# A nanobody interface on a DUF6980 protein

The target is a DUF6980 domain-containing protein from Kribbella flavida, possibly a single domain of it, and the binder is a 119-residue nanobody.

Target sequence: MSDQCCDMMRNAIEVDDIPVFYRPRFRTWVLEQQDGLNTRWRLEYCPWCGVKLPSSLSEEWMTEMNRRGFGPRAQDDDLPADLLDDRWWKALGL

Starting nanobody: QVQLVESGGGLVQAGGSLRLSCTASGRIESIYRLAWFRQAPGKEREFLATVLWRSGITYYMDSVKGRFTISRDKGKNTVYLQMDSLKPEDTAVYYCTARDIEDGEREYWGQGTQVTVSS

A model of the two together, with the target as the first chain:
Amino acid sequence: MSDQCCDMMRNAIEVDDIPVFYRPRFRTWVLEQQDGLNTRWRLEYCPWCGVKLPSSLSEEWMTEMNRRGFGPRAQDDDLPADLLDDRWWKALGL
Amino acid sequence: QVQLVESGGGLVQAGGSLRLSCTASGRIESIYRLAWFRQAPGKEREFLATVLWRSGITYYMDSVKGRFTISRDKGKNTVYLQMDSLKPEDTAVYYCTARDIEDGEREYWGQGTQVTVSS
Repeated sequence: MSDQCCDMMRNAIEVDDIPVFYRPRFRTWVLEQQDGLNTRWRLEYCPWCGVKLPSSLSEEWMTEMNRRGFGPRAQDDDLPADLLDDRWWKALGL
Repeated sequence: QVQLVESGGGLVQAGGSLRLSCTASGRIESIYRLAWFRQAPGKEREFLATVLWRSGITYYMDSVKGRFTISRDKGKNTVYLQMDSLKPEDTAVYYCTARDIEDGEREYWGQGTQVTVSS
């Protein structure tokens, strides 16, 4: 259950099929470019209500992986399940 | 798309030093880390060092710690690998990589630059 910032974002995703996605592992909202290549652009602000959206946790994720002893090339199959969704950063109070 | 161009490779005597450079262009705003790998003939690619773009935090493999230093210059969109006390076993093609976790978790690779260390 995602907590969208406004009704217009919710409607764009649910009704108008706009390719905006929430990515729980890194706490980012992204817009998918419809170029057949899965290019994604992080949204810094909601394009409808203008609120600032959460910053990416990609560097914090790398720091946490390293703290737990995983190398920078560890595969998802090698990682604890909580590092693959929002649990790792919620546990850290982020 | 992100393009990475390495430079600074060459032939050097054992005990010498080289500084490799890697300049990123294109959609660089979403890159969160850059790294150096190498591949010696007949061997698998070997991770060497990485730098987190925003924070500047670095990580090194034990095999190069103390001899190699990774750094970045955000104003030039460039990452460096300073290689000191070079040994013949450091002979390899050195690759710069960048990871864009926002762009489908893509990893971009340069074409590589040859480093040859003679005894």

The target's site combines a helical stretch from S58 to N66, strand residues R23, T28 and R42, and loops around L37 and R73. Initially, the binder's CDR2 lies against the helix, CDR1 reaches target R40 and W41, and CDR3 pairs with target R23 and R73. Binder framework residues F37 and F47 also meet target R73. Numbering is sequential along each chain, without an antibody numbering scheme, and all mutations are in the binder.

Every structure is computed rather than measured, and every effect comes from comparing predicted interfaces.

## The helix and its flanking arginines

The S55H+E107L variant is predicted to be strongly detrimental. Binder S55 hydrogen-bonds to target E59, while E107 forms a salt bridge with target R73. Histidine may be too bulky for the first role, and leucine cannot fill the second. The variant cannot be placed reliably, so its own contacts are unknown.

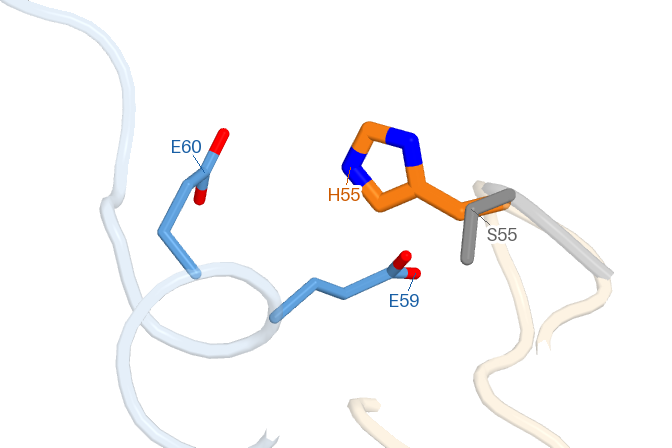
S55H beside target E59 and E60, overlaid on the earlier pose, with the old side chain gray, the new one orange and target residues blue. Here and below, any dashes link polar atoms that lie close in one sampled model; a bond that most other predictions lack is treated as absent in the text.

Relative to the running best, Y32L+L52Y makes a much poorer predicted binder. Binder Y32 rests against target S58 and M62, and L52 against target E59 and M62. Swapping the ring and the aliphatic chain may spoil the fit around the methionine, though no dependable pose emerges to confirm this.

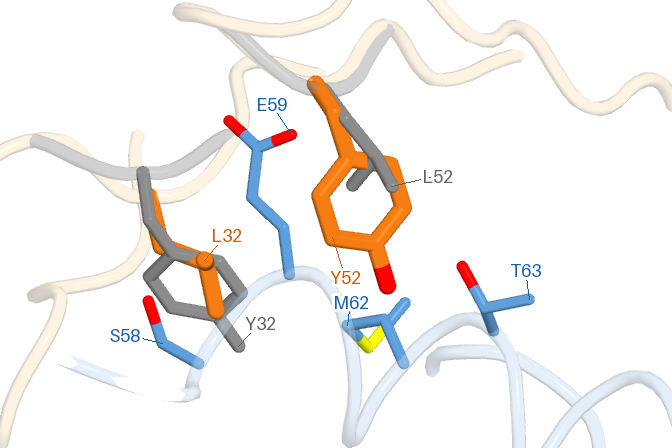
Y32L and L52Y, overlaid on the earlier pose, near target S58, E59 and M62.

I101Y+D103W+E105D appears detrimental to modelled binding. In CDR3, I101 contacts target S58 and hydrogen-bonds through its backbone to target R23, D103 grazes target N38 and R40, and E105 sits near the like-charged target D76. Two added rings could crowd the loop, but the variant's placement is uncertain.

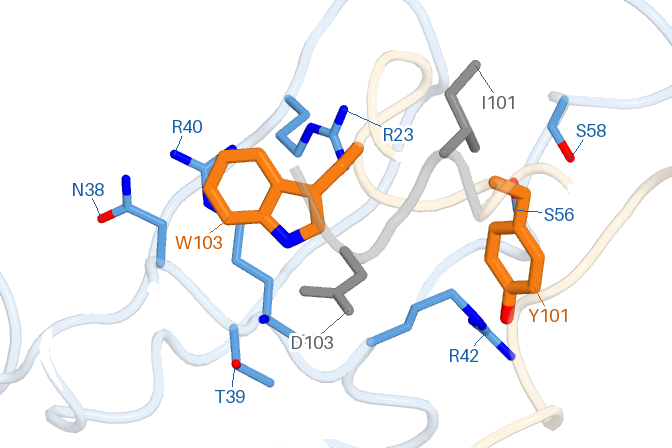
I101Y and D103W, overlaid on the earlier pose, near target R23, R40 and S58.

## The strands and the adjoining loop

For the next step, E29D+S30D, the predicted verdict is beneficial, and it becomes the running best. Neither original CDR1 residue holds a steady contact. D29 still holds none, but D30 lies against target R42 and forms a salt bridge with it. This charge pairing plausibly explains the gain, although the mutations are not tested separately.

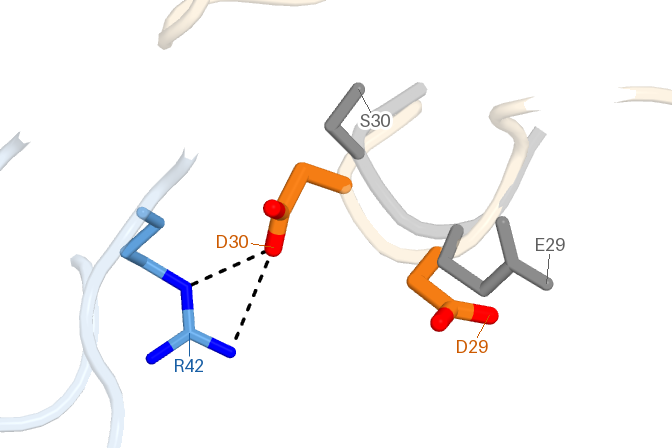
E29D and S30D with target R42.

Against the new running best, D103L+G104S is expected to weaken binding. Binder D103 now touches target T39 and hydrogen-bonds to the target R40 backbone. L103 contacts R40 and bonds to it through its own backbone, while S104 has no steady partner where glycine made a glancing contact. The binder's D30 salt bridge and I101 backbone bond disappear, suggesting that the disturbance spreads.

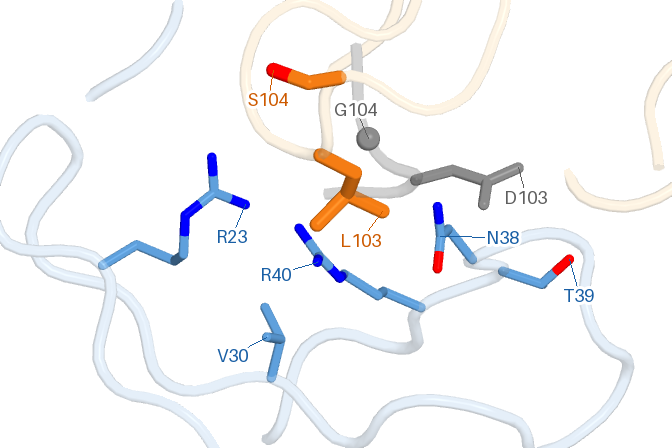
D103L and G104S near target N38, T39 and R40.

D30H+L52W appears strongly detrimental to predicted binding, leaving no trustworthy pose. Histidine removes the negative charge facing target R42, and tryptophan puts a far larger group where leucine meets target E59 and M62. Either could be responsible.

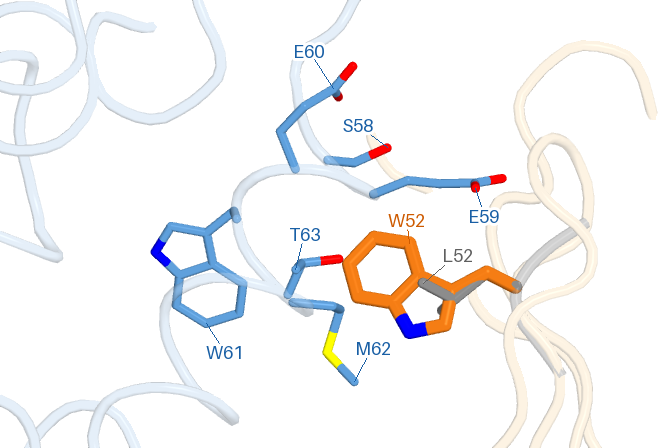
L52W, overlaid on the earlier pose, beside target E59 and M62.

The D30R+L52V+W53V variant is computed to be strongly detrimental, and its position is unresolved. Arginine would face target R42 with a like charge, and V52 offers less reach toward target M62. Binder W53 bonds to target E59 through its backbone, which valine could preserve only if the loop keeps its shape.

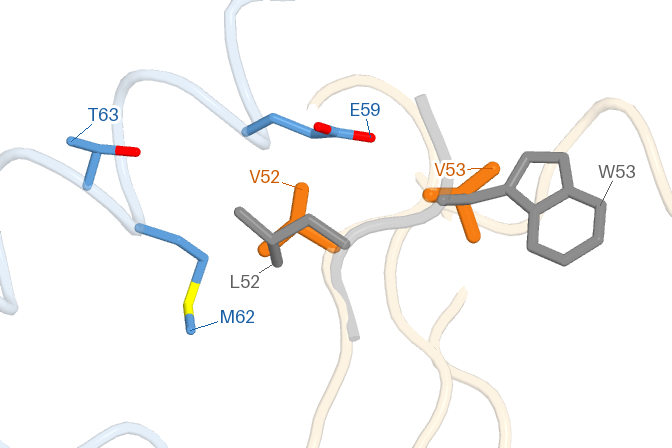
L52V and W53V, overlaid on the earlier pose, near target E59, M62 and T63.

Compared with the running best, I57V+D103G gives a poorer predicted binder. Shortening binder I57 removes a marginal contact with target T63. G103 gives up the aspartate's contacts with target T39 and R40 and only brushes target F26. The I101 bond to target R23 is lost, as with D103L+G104S, so D103 may help position CDR3.

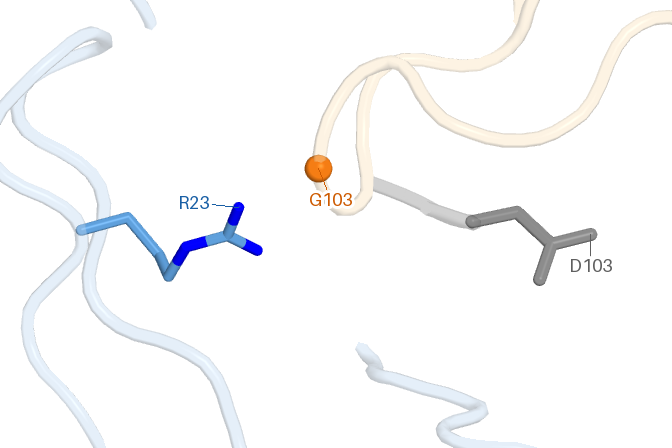
D103G and target R23, with the old binder overlaid on the new pose.

## Charged residues across the site

R54S+R99G+E107D appears beneficial to modelled binding, and all three mutations are carried forward. S54 keeps the backbone bond to target E59 but loses the arginine's salt bridge with target E60. G99 removes a positive charge near target R73, while D107 loses the salt bridge to that same residue. The pose shifts, bringing binder D29 and I31 to target R42 and binder Y32 to the target R40 backbone. Relieved repulsion or the new seating may outweigh the lost pairs.

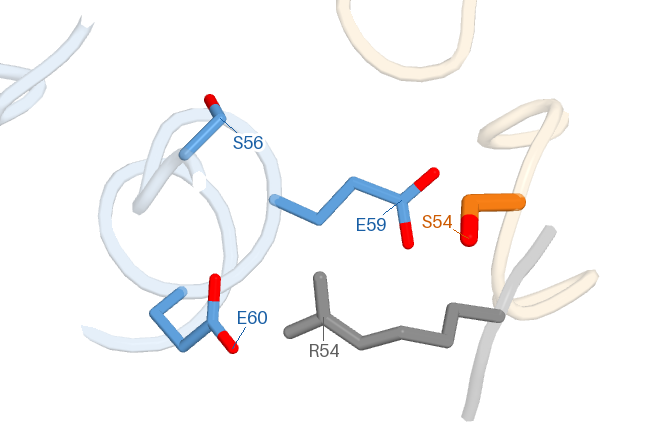
R54S beside target S56, E59 and E60.

The predicted verdict on I31T+D107E is inconsequential, and the running best stands. Position 31 moves from target R42 to target S58, E107 recovers the bridge to target R73, and binder E102 gains hydrogen bonds to target R23 and S56. Meanwhile, the binder's D29 and D30 lose their bonds to R42, and Y32 its bond to target R40. Gains and losses seem to cancel.

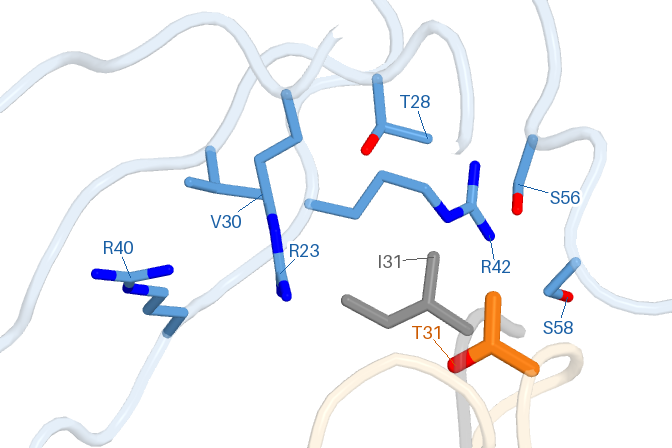
I31T near target R42, S56 and S58.

Relative to the running best, R27H+E102D makes a far weaker predicted binder. H27 settles against target W41, which arginine only grazed. Binder E102, however, had bridged target R23 and R40 and touched target F26, whereas D102 contacts only target V30. The pose shifts and several CDR1 contacts vanish. Aspartate keeps the charge but may lack the necessary reach.

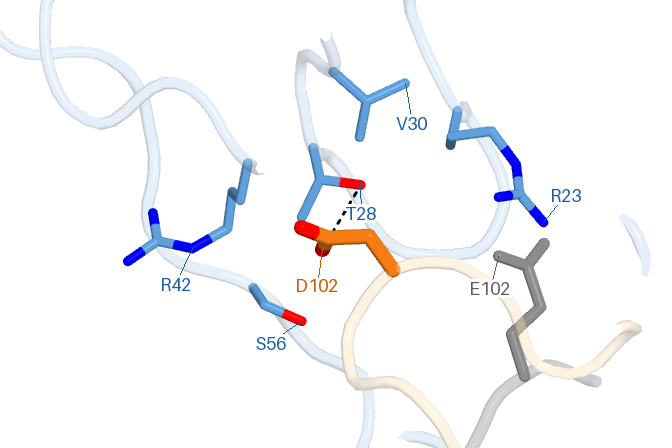
E102D near target R23, T28 and V30, with the old binder overlaid on the new pose.

Y59N+E102Y appears highly detrimental to computed binding, with no well-defined complex. Binder Y59 covers target M62, N66 and P72, a surface that asparagine is probably too small to span. Tyrosine at 102 cannot replace the salt bridges to target R23 and R40.

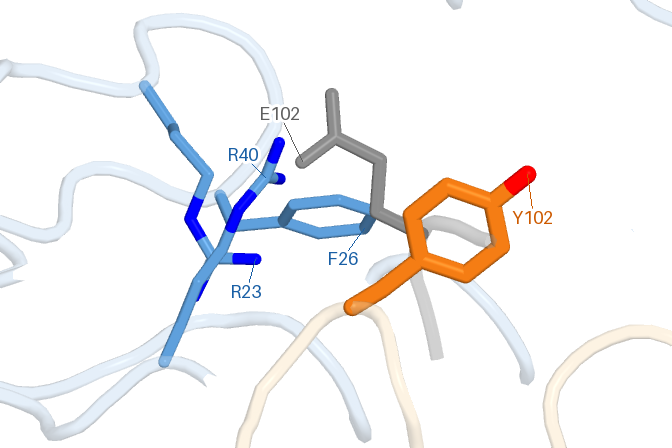
E102Y near target R23, F26 and R40.

The Y32K+Y59F+E102R variant is predicted to be strongly detrimental and has no credible placement. Binder Y32 had hydrogen-bonded to the target R40 backbone, and E102 had paired with target R23 and R40, so both new positive charges would approach arginines. Repulsion is a plausible cause, which obscures any effect of removing the Y59 hydroxyl.

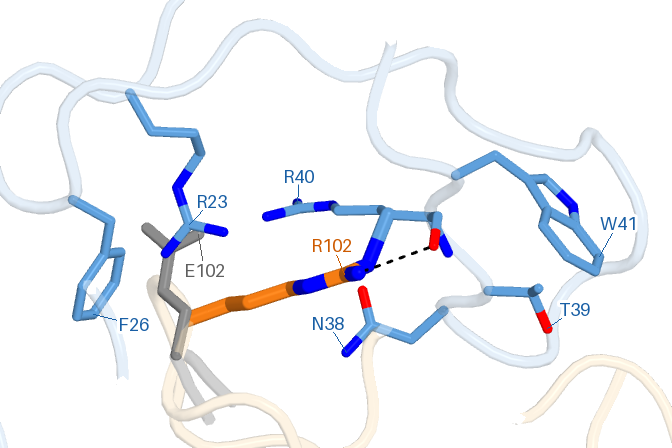
E102R near target R23, F26 and R40.

## The rim and the central contacts

Set against the running best, D30Y+R106G is expected to bind much more poorly. Tyrosine forfeits the salt bridge to target R42, and glycine removes the CDR3 side chain lying against target N38 while probably loosening the loop. The variant's geometry is too uncertain to show which matters.

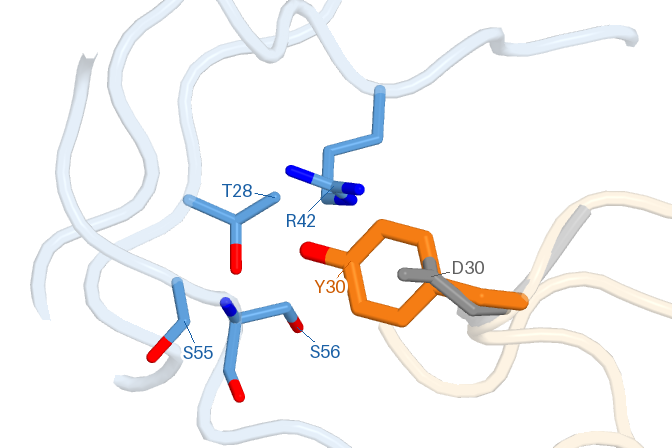
D30Y, overlaid on the earlier pose, near target T28, R42 and S56.

R27Y+Y59L appears very detrimental to predicted binding, again without a reliable pose. Binder R27 has only a slight contact with target W41, whereas Y59 spreads across target M62, N66 and P72. Leucine may be a poor substitute for that flat ring, though a cost from Y27 cannot be excluded.

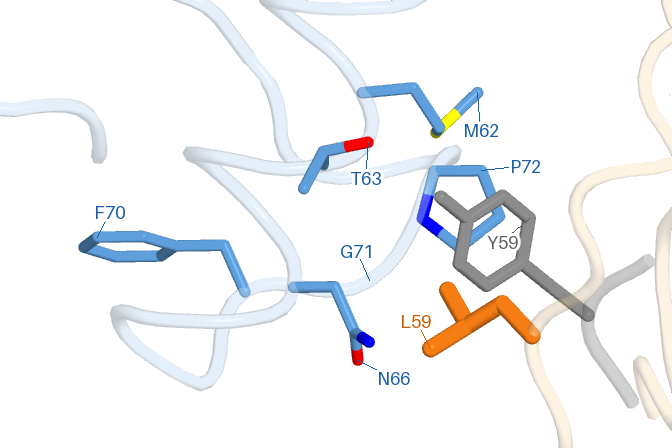
Y59L near target M62, N66 and P72.

For L52F+D100E+E102S, the computed verdict is strongly detrimental, and the binder finds no clear position. Binder D100 and E102 both form salt bridges with target R23; this step lengthens one acid and removes the other. It also puts a ring in place of the leucine against target E59 and M62, so several disruptions could combine.

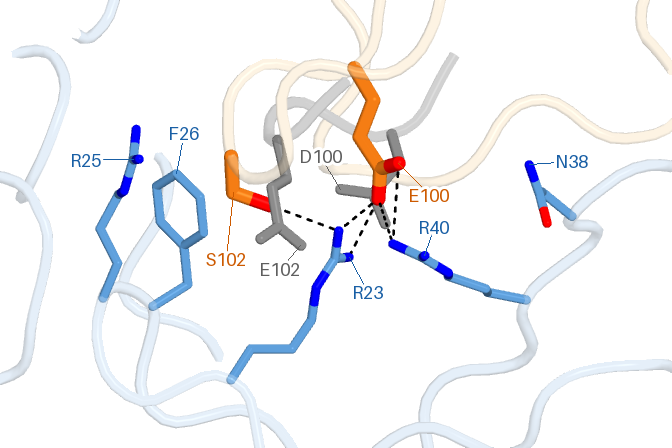
D100E and E102S near target R23, F26 and R40.

Relative to the running best, D29N+L52I yields a far poorer predicted binder. Binder D29 touches target W41 and hydrogen-bonds to the target R42 backbone; asparagine keeps its shape but loses its charge. Isoleucine moves the branch point of the side chain facing target M62. With no dependable pose, the contacts do not explain so large a loss from such conservative changes.

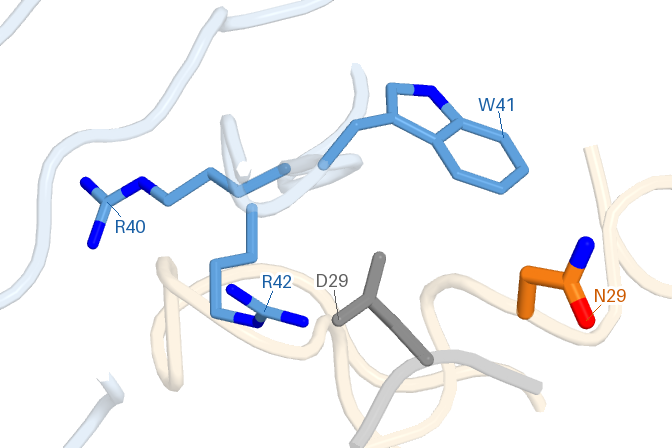
D29N, overlaid on the earlier pose, near target R40, W41 and R42.

I31T+S54R appears beneficial to modelled binding and becomes the running best. The restored R54 keeps the backbone bond to target E59 and adds salt bridges with target E59 and E60. T31 again leaves target R42 for S58, binder D29 replaces D30 in the bridge to R42, and binder E102 gains bonds to target R23 and S56. Since I31T was neutral alongside D107E, the arginine is the likelier source of the gain, though it is not isolated.

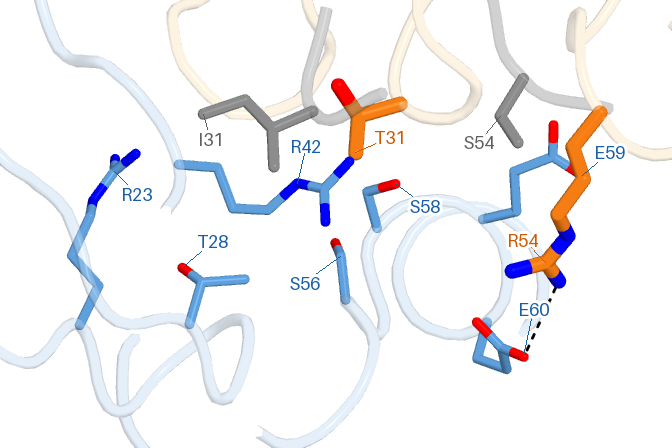
I31T and S54R near target R42, S58, E59 and E60.

The D30K+E102Y variant is predicted to be strongly detrimental, with no settled pose. Binder D30 now only skims target S58 and E59, but E102 bridges target R23, hydrogen-bonds to target T28 and S56, and touches target F26 and S58. Losing this carboxylate network is the more evident explanation, although lysine may contribute.

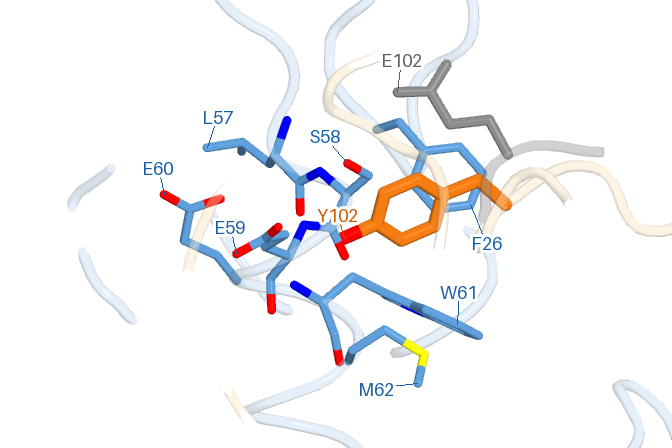
E102Y, overlaid on the earlier pose, near target F26, S58 and E59.

## What the target asks of a binder

The best design carries E29D+S30D+I31T+R99G+E107D. It is predicted to bind far better than the starting nanobody, with a confidently modelled interface.

Final nanobody: QVQLVESGGGLVQAGGSLRLSCTASGRIDDTYRLAWFRQAPGKEREFLATVLWRSGITYYMDSVKGRFTISRDKGKNTVYLQMDSLKPEDTAVYYCTAGDIEDGERDYWGQGTQVTVSS

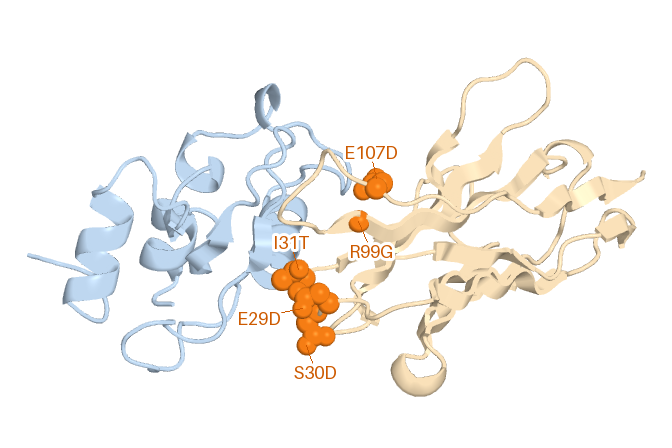
The final complex, with the target pale blue, the binder pale orange and side chains that differ from the start as orange spheres.

The predictions favor complementary charges. Binder position 102 is best served by glutamate, which reaches target R23, T28 and S56. Aspartates at binder 29 and 30 keep an acid available for target R42, while arginine at binder 54 pairs with target E59 and E60, supported by CDR2 backbone bonds and the small S55 hydroxyl. A salt bridge to target R73 seems dispensable, at least with glycine at binder 99.

Around these pairs, the predictions favor leucine at binder 52 and isoleucine at 101 against target M62, tyrosine at 59 over target N66 and P72, and framework F37 and F47 beside target R73. Binder T31 meets target S58, and R106 holds the target loop at L37 and T39.

The changes to avoid are shortening, neutralizing or reversing the acid at binder 102, placing basic or aromatic residues at 30, and replacing L52, Y59 or D103. Each occurs only alongside other mutations, so these cautions rest on recurring patterns in the predictions.